# An antibody against a strand and helix of a heavy-metal-associated domain

A glutamate projects from a β-strand of the target, a heavy-metal-associated domain-containing protein from Maribellus, offering a partner both a negative charge and backbone hydrogen bonds. The binder is an antibody Fv that covers this strand and a neighbouring helix. Every structure and binding outcome described here is computed rather than measured.

Target sequence: MKKVLFLLLAIGLFACGSAEKKTDAKSAAAAEVTEVSLSIGGMTCEHCVMSVEKGIGSLEGIEAVKVTLSDSTAVVKYNASVLKLDDIKEAVKKRGYEVKSTE

Starting Fv: VH: EVQLVESGAEVKKPGSSVKVSCKASGDSFSSVAYSWVRQAPGQGLEWMGGIFPYFDKTNYAQKFQGRVTITADESTSTAYMELSSLRSEDTAVYYCAREMDNGGFLTLRPSHLAVWGQGTTVTVSS VL: QSALTQPASVSGSLGQSVTISCTGSSSDIGGYSRISWYQQHPGKAPNLMIYDSNRASGVSNRFSGSKSGNTASLTISGLQAEDEADYYCSSSPAVLSYVFGGGTKLTVL

This is the structural model for those sequences.
Amino acid sequence: MKKVLFLLLAIGLFACGSAEKKTDAKSAAAAEVTEVSLSIGGMTCEHCVMSVEKGIGSLEGIEAVKVTLSDSTAVVKYNASVLKLDDIKEAVKKRGYEVKSTE
Amino acid sequence: EVQLVESGAEVKKPGSSVKVSCKASGDSFSSVAYSWVRQAPGQGLEWMGGIFPYFDKTNYAQKFQGRVTITADESTSTAYMELSSLRSEDTAVYYCAREMDNGGFLTLRPSHLAVWGQGTTVTVSS
Amino acid sequence: QSALTQPASVSGSLGQSVTISCTGSSSDIGGYSRISWYQQHPGKAPNLMIYDSNRASGVSNRFSGSKSGNTASLTISGLQAEDEADYYCSSSPAVLSYVFGGGTKLTVL
């Protein structure tokens, strides 16, 4: 009860109260920013890197992107209230590359 | 350390145009955004617009829409601002400014102007 | 016109503290906007001092920034003669978008 109340005050009561968390400016910076690492198949050159970076970076809700050729990864920070991981995967596929895994 | 070096002072007549350059030293020119900010004599700072070269994305303050053009040349690491139809009220110091680096990430969110050029004085007189 | 309101001038004595306010709308200050403070000495370019609540590289710990509601504040403690300058707040409310306050002249007495 007390720990649940503290969790609600620390995590949930601002979220579960009558506060308008759904439509307006809930301060979403911490709650909405999510980082994912994608393992990408088919990247063999710097033009591949640029194509993936531009594909991901053109999506609304992307906050930062870094694609690394040597380990074939894309590290992406995004606003999860605006953009879903599947949209990011689709952007990679649209550029002609395979998403092998995500973490 | 990144430095921004702007082109030299200009004296222009009303109705003409001016193009100011801003050469960035150091790496990662295209991976950060650049802005142009002016300051009339005795006045405050006024944002004009900016560019993110990697994405060729530009935005302009409404006041300057239609008169300002901002471009970048990645091969020379140089940003440009051209202001047309000059008036005496355009007499000011024109600064270029570079957004903060983010550890090699291409950052697509609101930011801060970390590095400033020395300023270019443009005088518009008849 | 300035979307951010700063006092036109503030003053303080050597060794004291001053606070410069910057007030705007909830979209410019109170929300997701990035807030900056710049120092400008006469004839020089602006210099970034504070970004959000962080000090820029090389900036003395006498400078601090904070925000409460729709007001951002720059506090300078242990005032020194060299702190006499103009100070500007700015907001970046969106990608590639900035607004500046009208500036505050700090006089060190």
């Amino acid at each position: 009860m007390k720990k649940v109340l503290f969790l609600l005050l620390a995590i949930g009561l601002f979220a579960c109260g009558s506060a308008e968390k759904k439509t307006d400016a809930k301060s979403a910076a911490a709650a909405e920013v999510t980082e994912v690492s994608l393992s990408i198949g088919g990247m063999t050159c710097e033009h591949c890197v640029m194509s993936v970076e531009k594909g991901i970076g053109s999506l609304e809700g992307i906050e930062a992107v870094k694609v690394t050729l040597s380990d074939s990864t894309a590290v992406v920070k995004y606003n999860a209230s605006v953009l879903k991981l599947d949209d990011i995967k689709e952007a990679v596929k649209k550029r002609g590359y395979e998403v092998k895994s995500t973490e | 350390e990144v430095q921004l070096v702007e082109s030299g002072a200009e004296v222009k007549k009303p109705g003409s145009s001016v193009k100011v350059s801003c050469k960035a030293s150091g790496d990662s020119f295209s991976s950060v955004a650049y802005s142009w900010v002016r300051q009339a004599p005795g006045q405050g700072l006024e944002w004009m617009g900016g560019i993110f070269p990697y994405f060729d994305k530009t935005n302009y303050a409404q006041k300057f829409q239609g008169r300002v053009t901002i471009t970048a040349d990645e091969s020379t690491s140089t940003a440009y601002m051209e202001l047309s139809s000059l008036r005496s009220e355009d007499t000011a110091v024109y600064y270029c400014a570079r957004e903060m680096d983010n550890g090699g990430f291409l950052t697509l969110r609101p930011s801060h102007l970390a590095v400033w050029g020395q300023g270019t004085t443009v005088t518009v007189s008849s | 016109q300035s979307a951010l309101t700063q006092p036109a001038s503030v003053s303080g004595s050597l060794g004291q503290s001053v606070t410069i306010s910057c007030t705007g709308s909830s979209s410019d200050i109170g929300g997701y906007s990035r807030i900056s403070w710049y120092q400008q000495h006469p004839g020089k370019a602006p210099n970034l001092m504070i970004y959000d609540s962080n000090r820029a590289s090389g900036v003395s710990n006498r400078f601090s920034g904070s925000k409460s509601g729709n007001t951002a504040s720059l506090t300078i403690s242990g005032l020194q003669a060299e702190d006499e300058a103009d100070y500007y707040c700015s907001s970046s409310p969106a990608v590639l978008s900035y607004v500046f306050g009208g500036g505050t002249k700090l006089t060190v007495l």

Numbering runs sequentially along each chain, not by an antibody scheme. Binder residues are marked heavy or light, and unmarked residues belong to the target. Each step mutates the baseline, the best design so far.

In the starting model, CDR-H3 runs along the strand. Heavy L106 and heavy L108 pair their backbones with those of V65 and E63, and the backbone of heavy G103 hydrogen-bonds to K66. Heavy F105 lies across the sheet, while heavy R109 forms a salt bridge with the glutamate, E63. From CDR-H2, heavy Y54 and heavy F55 rest against the helix.

## CDR-L3 and the face of the sheet

Step 1 introduces light P93V in CDR-L3, where the proline has no lasting target contact. Predicted binding after this mutation is better than that of the starting design, and the variant becomes the baseline. The valine only grazes K26 and S27, but the Fv shifts and heavy Y54 gains contact with M50. Removing proline's backbone constraint may let the loops settle differently.

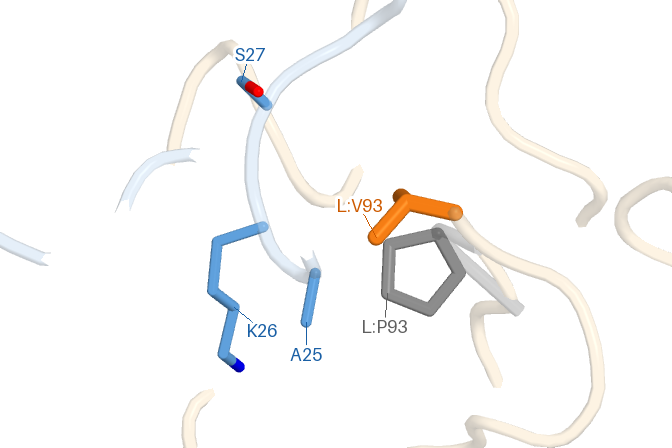
Light P93V near target A25, K26 and S27, with the old side chain in gray, the new one in orange and target residues in blue. Each close-up shows one of several predicted models, with close polar atoms joined by dashes; the discussion ignores those that don't recur across predictions.

Step 2 combines heavy N102W and heavy F105Y in CDR-H3. The asparagine brushes A64, and the phenylalanine covers A64, V65, K66, V75 and K77. Under these mutations, computed affinity moves sharply downward, and the baseline stands. The Fv binds in a different orientation, with the tyrosine missing K77 and the tryptophan finding no stable partner. The added hydroxyl may suit this largely nonpolar patch poorly, or the indole may disturb the loop.

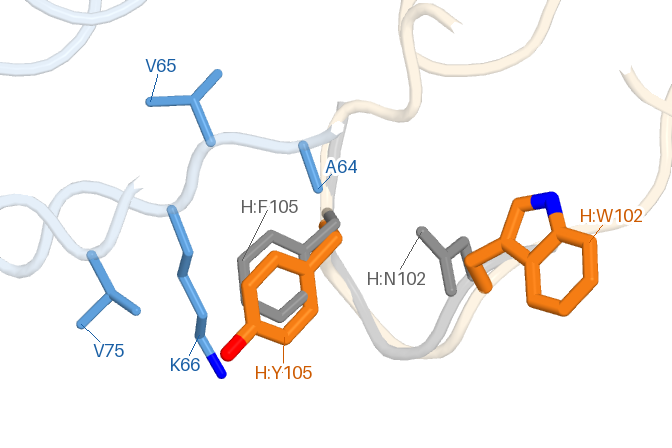
Heavy F105Y and heavy N102W with target A64, V65, K66 and V75.

Step 3 replaces the same ring through heavy F105R and adds heavy G104D, at a glycine that skims K66. Following these mutations, the Fv is expected to bind far less tightly, and both are discarded. No reliable binding arrangement emerges. Arginine would plausibly be unwelcome beside K66 and K77, although the loop may also need glycine's flexibility.

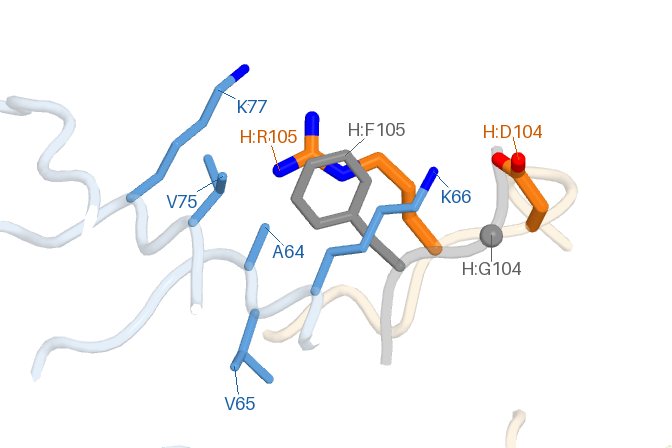
Heavy F105R and heavy G104D with target A64, V65, K66, V75 and K77.

## The rim and the helix

Step 4 makes light S27Q and light Y32D in CDR-L1, where the serine grazes K26 and the tyrosine leans on A31. The variant is predicted to bind less avidly than the baseline and is set aside. The Fv shifts, and neither new residue holds a contact. Lost packing may contribute, but the paired mutations leave the cause open.

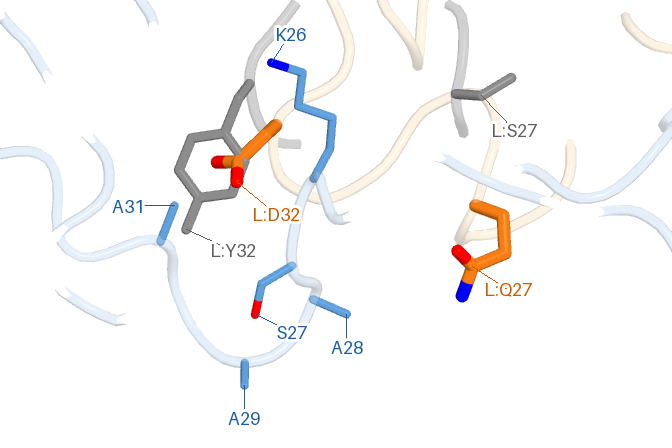
Light Y32D and light S27Q with target K26, S27, A28, A29 and A31.

Step 5 pairs heavy S31E in CDR-H1 with light S97T in CDR-L3, and neither serine engages the target consistently. Incorporating them is predicted to boost affinity, so both join the baseline. The new residues also lack firm contacts, and light Y32 leaves A31 as the Fv shifts. The contacts do not explain the gain.

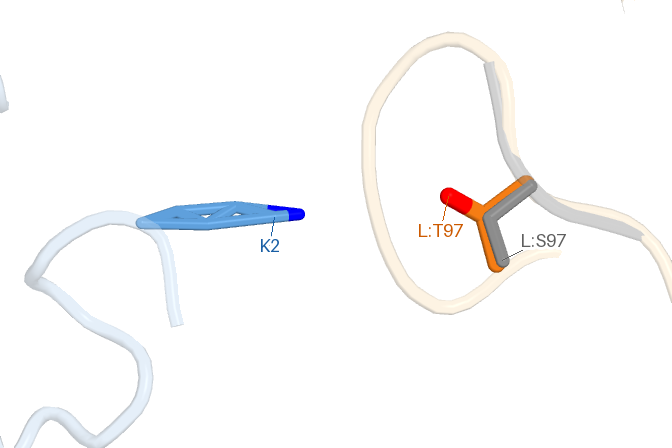
Light S97T with target K2.

Step 6 introduces heavy F55K and light Y32N. The phenylalanine lies against K54 and G57 on the helix, and the tyrosine now rests on K26. Modelled binding is far worse than that of the baseline, which stays in place. The variant cannot be docked with confidence. A likely factor is the exchange of a ring, suited to the flat surface over G57, for a positive charge beside K54.

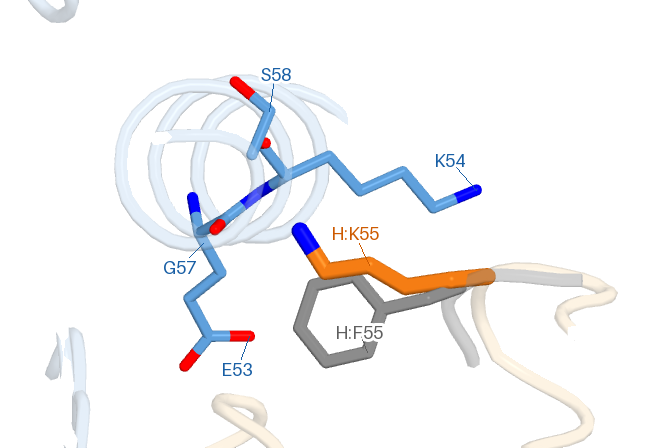
Heavy F55K, overlaid on the earlier pose, with target E53, K54, G57 and S58.

Step 7 makes light D28Y in CDR-L1 and light V95I in CDR-L3, both at positions without persistent target contact. Under this pair, predicted affinity moves upward, and both are carried forward. Neither new side chain engages the target, but light Y32 gains packing against target S27, which suggests an indirect effect on the position of CDR-L1.

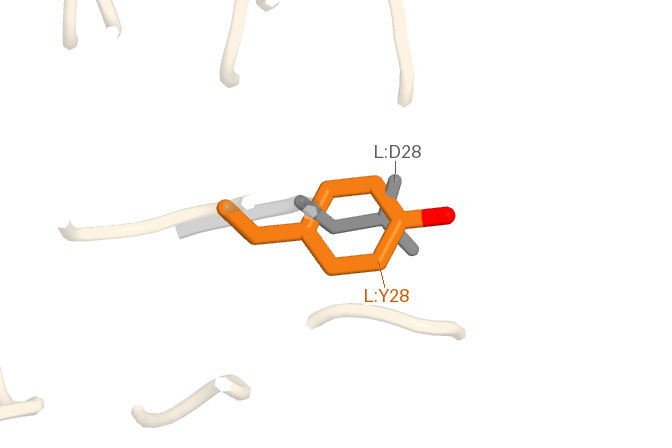
Light D28Y, with no target residue near enough to draw.

Step 8 alters CDR-L3 through light A94G and light T97V, again at residues lacking stable contacts. Following these mutations, the Fv is expected to bind less tightly, so neither is kept. It shifts, and both new residues brush L7. A more flexible backbone or the loss of threonine's hydroxyl could unsettle the loop.

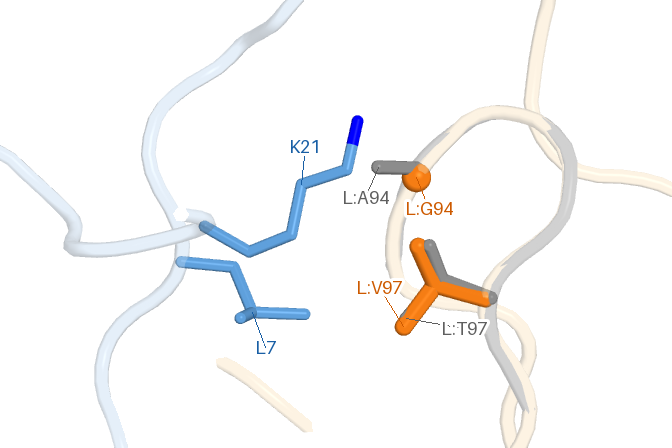
Light T97V and light A94G with target L7 and K21.

## Where the strand meets the helix

Step 9 introduces heavy L108Y alone. This CDR-H3 leucine nestles against G57, I62 and E63 while its backbone pairs with that of E63. The variant is predicted to bind far less avidly than the baseline and is dropped. No dependable complex results, possibly because the space between helix and strand cannot accept a long, rigid ring.

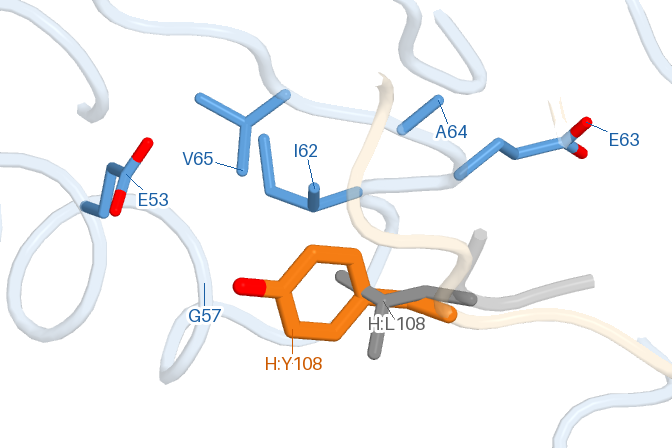
Heavy L108Y with target E53, G57 and I62 through V65.

Step 10 combines heavy F55L and heavy F105I, replacing the ring over K54 and G57 and the ring across the sheet. Incorporating them greatly reduces computed affinity, and the baseline holds. In the shifted complex, leucine keeps only K54, isoleucine keeps only K66, and heavy G103 loses its hydrogen bond. Hydrophobicity alone seems insufficient, and at least one position probably needs the breadth of an aromatic ring.

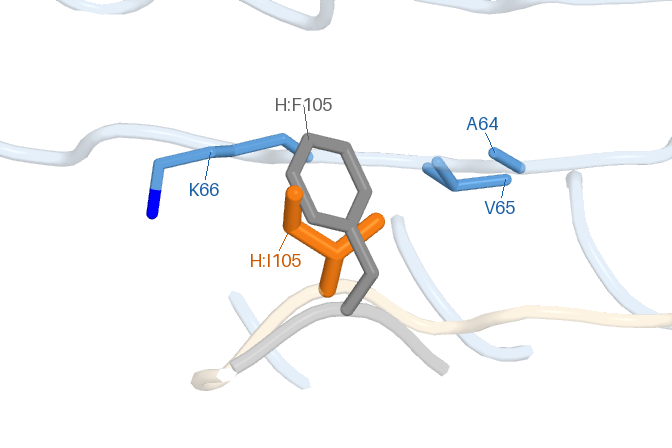
Heavy F105I with target A64, V65 and K66.

Step 11 makes heavy L108K, at the leucine lodged against G57, I62 and E63. Predicted binding is far worse than that of the baseline, so leucine stays. Lysine preserves the backbone pairing with E63, lies against G57 and hydrogen-bonds to its backbone. However, packing against I62 and E63 disappears, and heavy F55 loses K54 as the Fv shifts. The new hydrogen bond apparently cannot repay the loss of a close nonpolar fit.

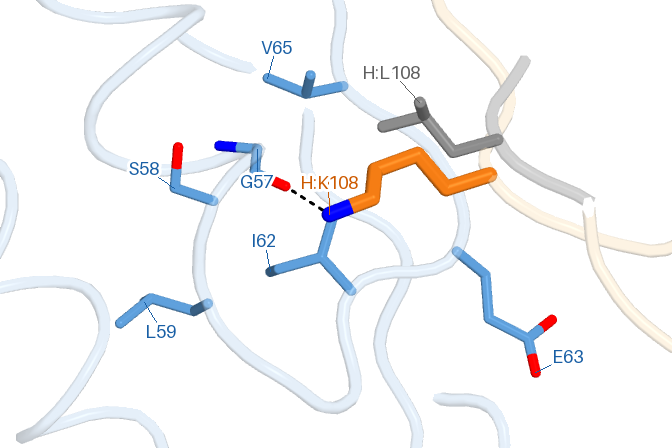
Heavy L108K with target G57, S58, L59, I62, E63 and V65.

Step 12 pairs heavy F55Q, at the ring covering K54 and G57, with heavy R109K, at the arginine lying against E63. Under these mutations, modelled affinity moves steeply downward, and neither is retained. The placement of the Fv becomes uncertain. Glutamine lacks the aromatic face and lysine lacks the flat guanidinium group, so either loss could be responsible.

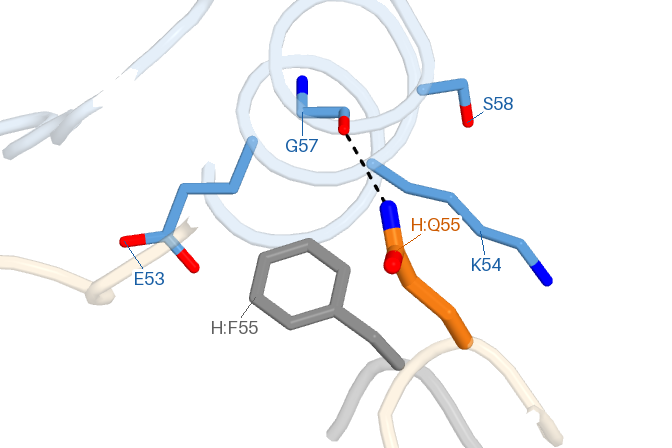
Heavy F55Q with target E53, K54, G57 and S58.

## CDR-H3 and its neighbouring loops

Step 13 introduces heavy E99G at the base of CDR-H3 and restores the original proline through light V93P. Neither outgoing residue holds a target contact. Following these mutations, the Fv is expected to bind about as tightly as the baseline, which is unchanged. The Fv shifts so that heavy K57 hydrogen-bonds to the backbone of target G57 and meets S58, while heavy T107 reaches A64. Meanwhile heavy Y54 leaves M50, heavy L108 leaves G57 and light Y32 leaves target S27. These gains and losses may cancel.

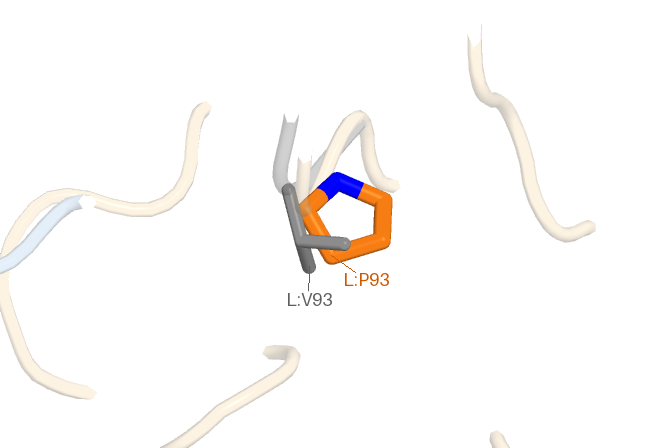
Light V93P, with no target residue within drawing range.

Step 14 makes heavy Y54K and heavy N102R. The tyrosine rests against M50, E53 and K54 and hydrogen-bonds to E53, whereas the asparagine only skims A64. The variant is predicted to bind far less avidly than the baseline and is rejected. It yields no trustworthy arrangement. Losing the tyrosine's ring and hydroxyl is the more obvious explanation, though the arginine may contribute.

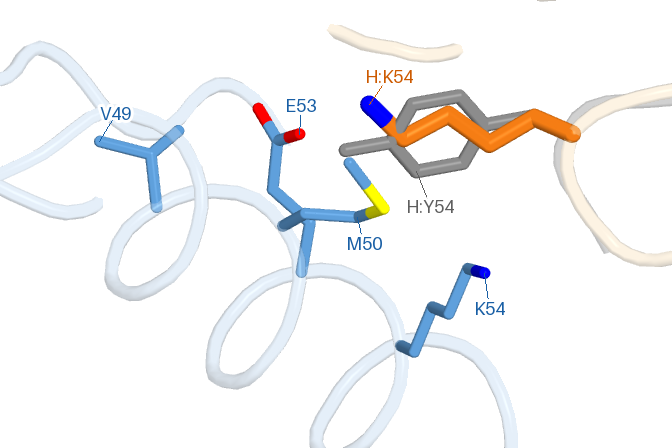
Heavy Y54K, overlaid on the earlier pose, with target V49, M50, E53 and K54.

Step 15 introduces heavy G103D, at the glycine whose backbone bonds to K66. Incorporating it leaves predicted affinity about the same, and the baseline keeps glycine. The hydrogen bond survives a shift of the Fv, presumably because aspartate supplies the same backbone atoms.

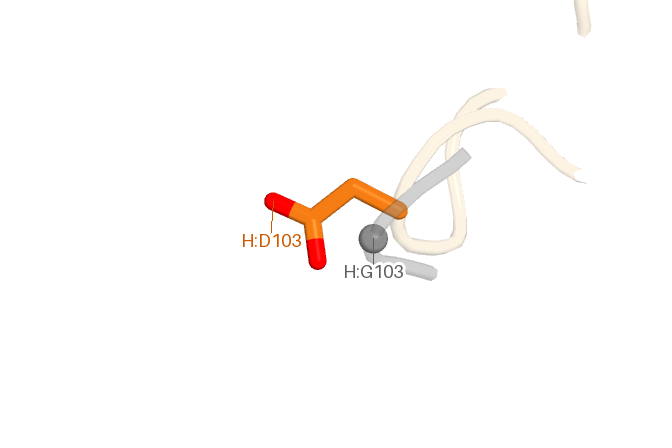
Heavy G103D, with no target residue close enough to show.

Step 16 pairs heavy E99G with light Y32S. The glutamate has no regular target partner, while the tyrosine now lies against target S27, A28 and A30. Computed binding is better than that of the baseline, and both mutations are adopted. The serine merely grazes A31, but in the shifted complex heavy K57 meets S58 and hydrogen-bonds to the backbones of G57 and L59. Heavy Y54 again leaves M50, and heavy L108 leaves G57. Both variants carrying heavy E99G recruit heavy K57, suggesting that the glycine permits this arrangement, although neither mutation alone can be credited with the gain.

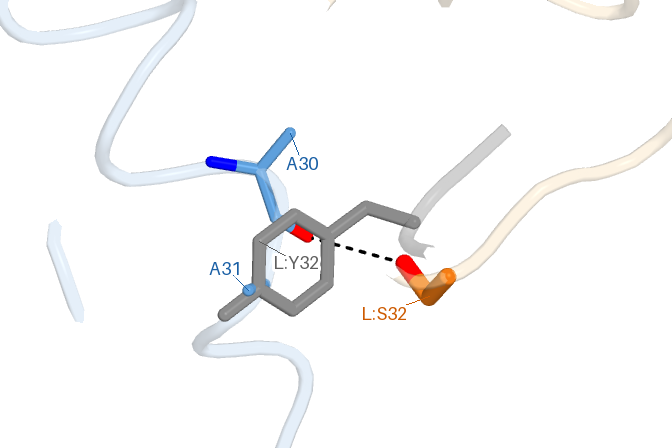
Light Y32S with target A30 and A31.

Step 17 makes light S32R and light R34F in CDR-L1, where the serine grazes A31 and the arginine forms a salt bridge with E63. Under these mutations, predicted affinity moves downward, and the baseline stands. Light R32 takes over the salt bridge, light F34 finds no lasting contact, and the Fv adopts a different orientation. The position from which a charge reaches E63 may therefore matter.

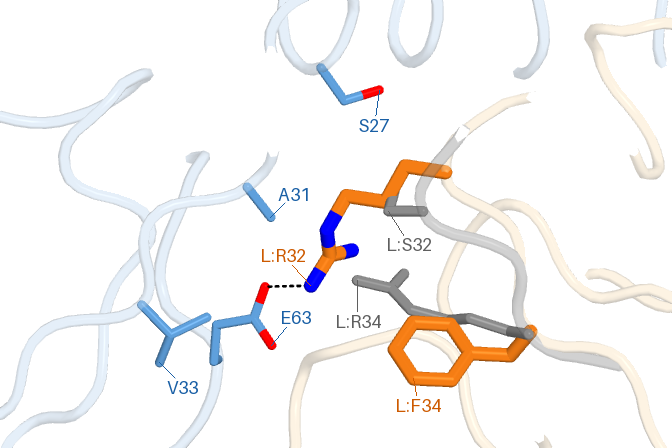
Light S32R and light R34F with target S27, A31, V33 and E63.

## The interface as a whole

The best design comes from step 16 and is predicted to bind far better than the start, with a confidently modelled interface. It carries heavy S31E and E99G, together with light D28Y, Y32S, P93V, V95I and S97T.

Final Fv: VH: EVQLVESGAEVKKPGSSVKVSCKASGDSFSEVAYSWVRQAPGQGLEWMGGIFPYFDKTNYAQKFQGRVTITADESTSTAYMELSSLRSEDTAVYYCARGMDNGGFLTLRPSHLAVWGQGTTVTVSS VL: QSALTQPASVSGSLGQSVTISCTGSSSYIGGSSRISWYQQHPGKAPNLMIYDSNRASGVSNRFSGSKSGNTASLTISGLQAEDEADYYCSSSVAILTYVFGGGTKLTVL

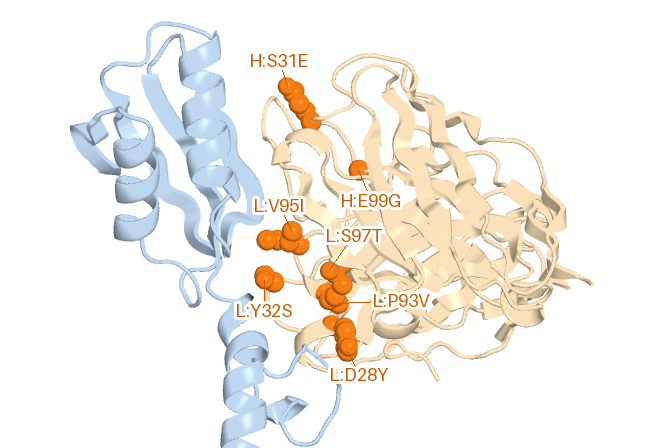
The final complex, with the target in pale blue, the binder in pale orange and side chains that differ from the start as orange spheres.

The predictions favor a CDR-H3 that pairs its backbone with target E63 and V65, with leucine at heavy 106, phenylalanine at heavy 105 across the sheet, and a compact, nonpolar leucine at heavy 108. Arginines at heavy 109 and light 34 complement the charge of E63. On the helix, the models favor tyrosine at heavy 54 to bond with E53, phenylalanine at heavy 55 over K54 and G57, and lysine at heavy 57 reaching the backbone at the helix end. Among these preferences, only heavy L108 is isolated by single mutations, and the rest depend on paired mutations or modelled contacts.

The predictions disfavor tyrosine or lysine at heavy 108, and every tested combination that replaces heavy Y54, F55 or F105. They favor keeping this core intact while varying its surroundings, chiefly the light-chain loops, where mutations appear to adjust how the Fv sits on the target.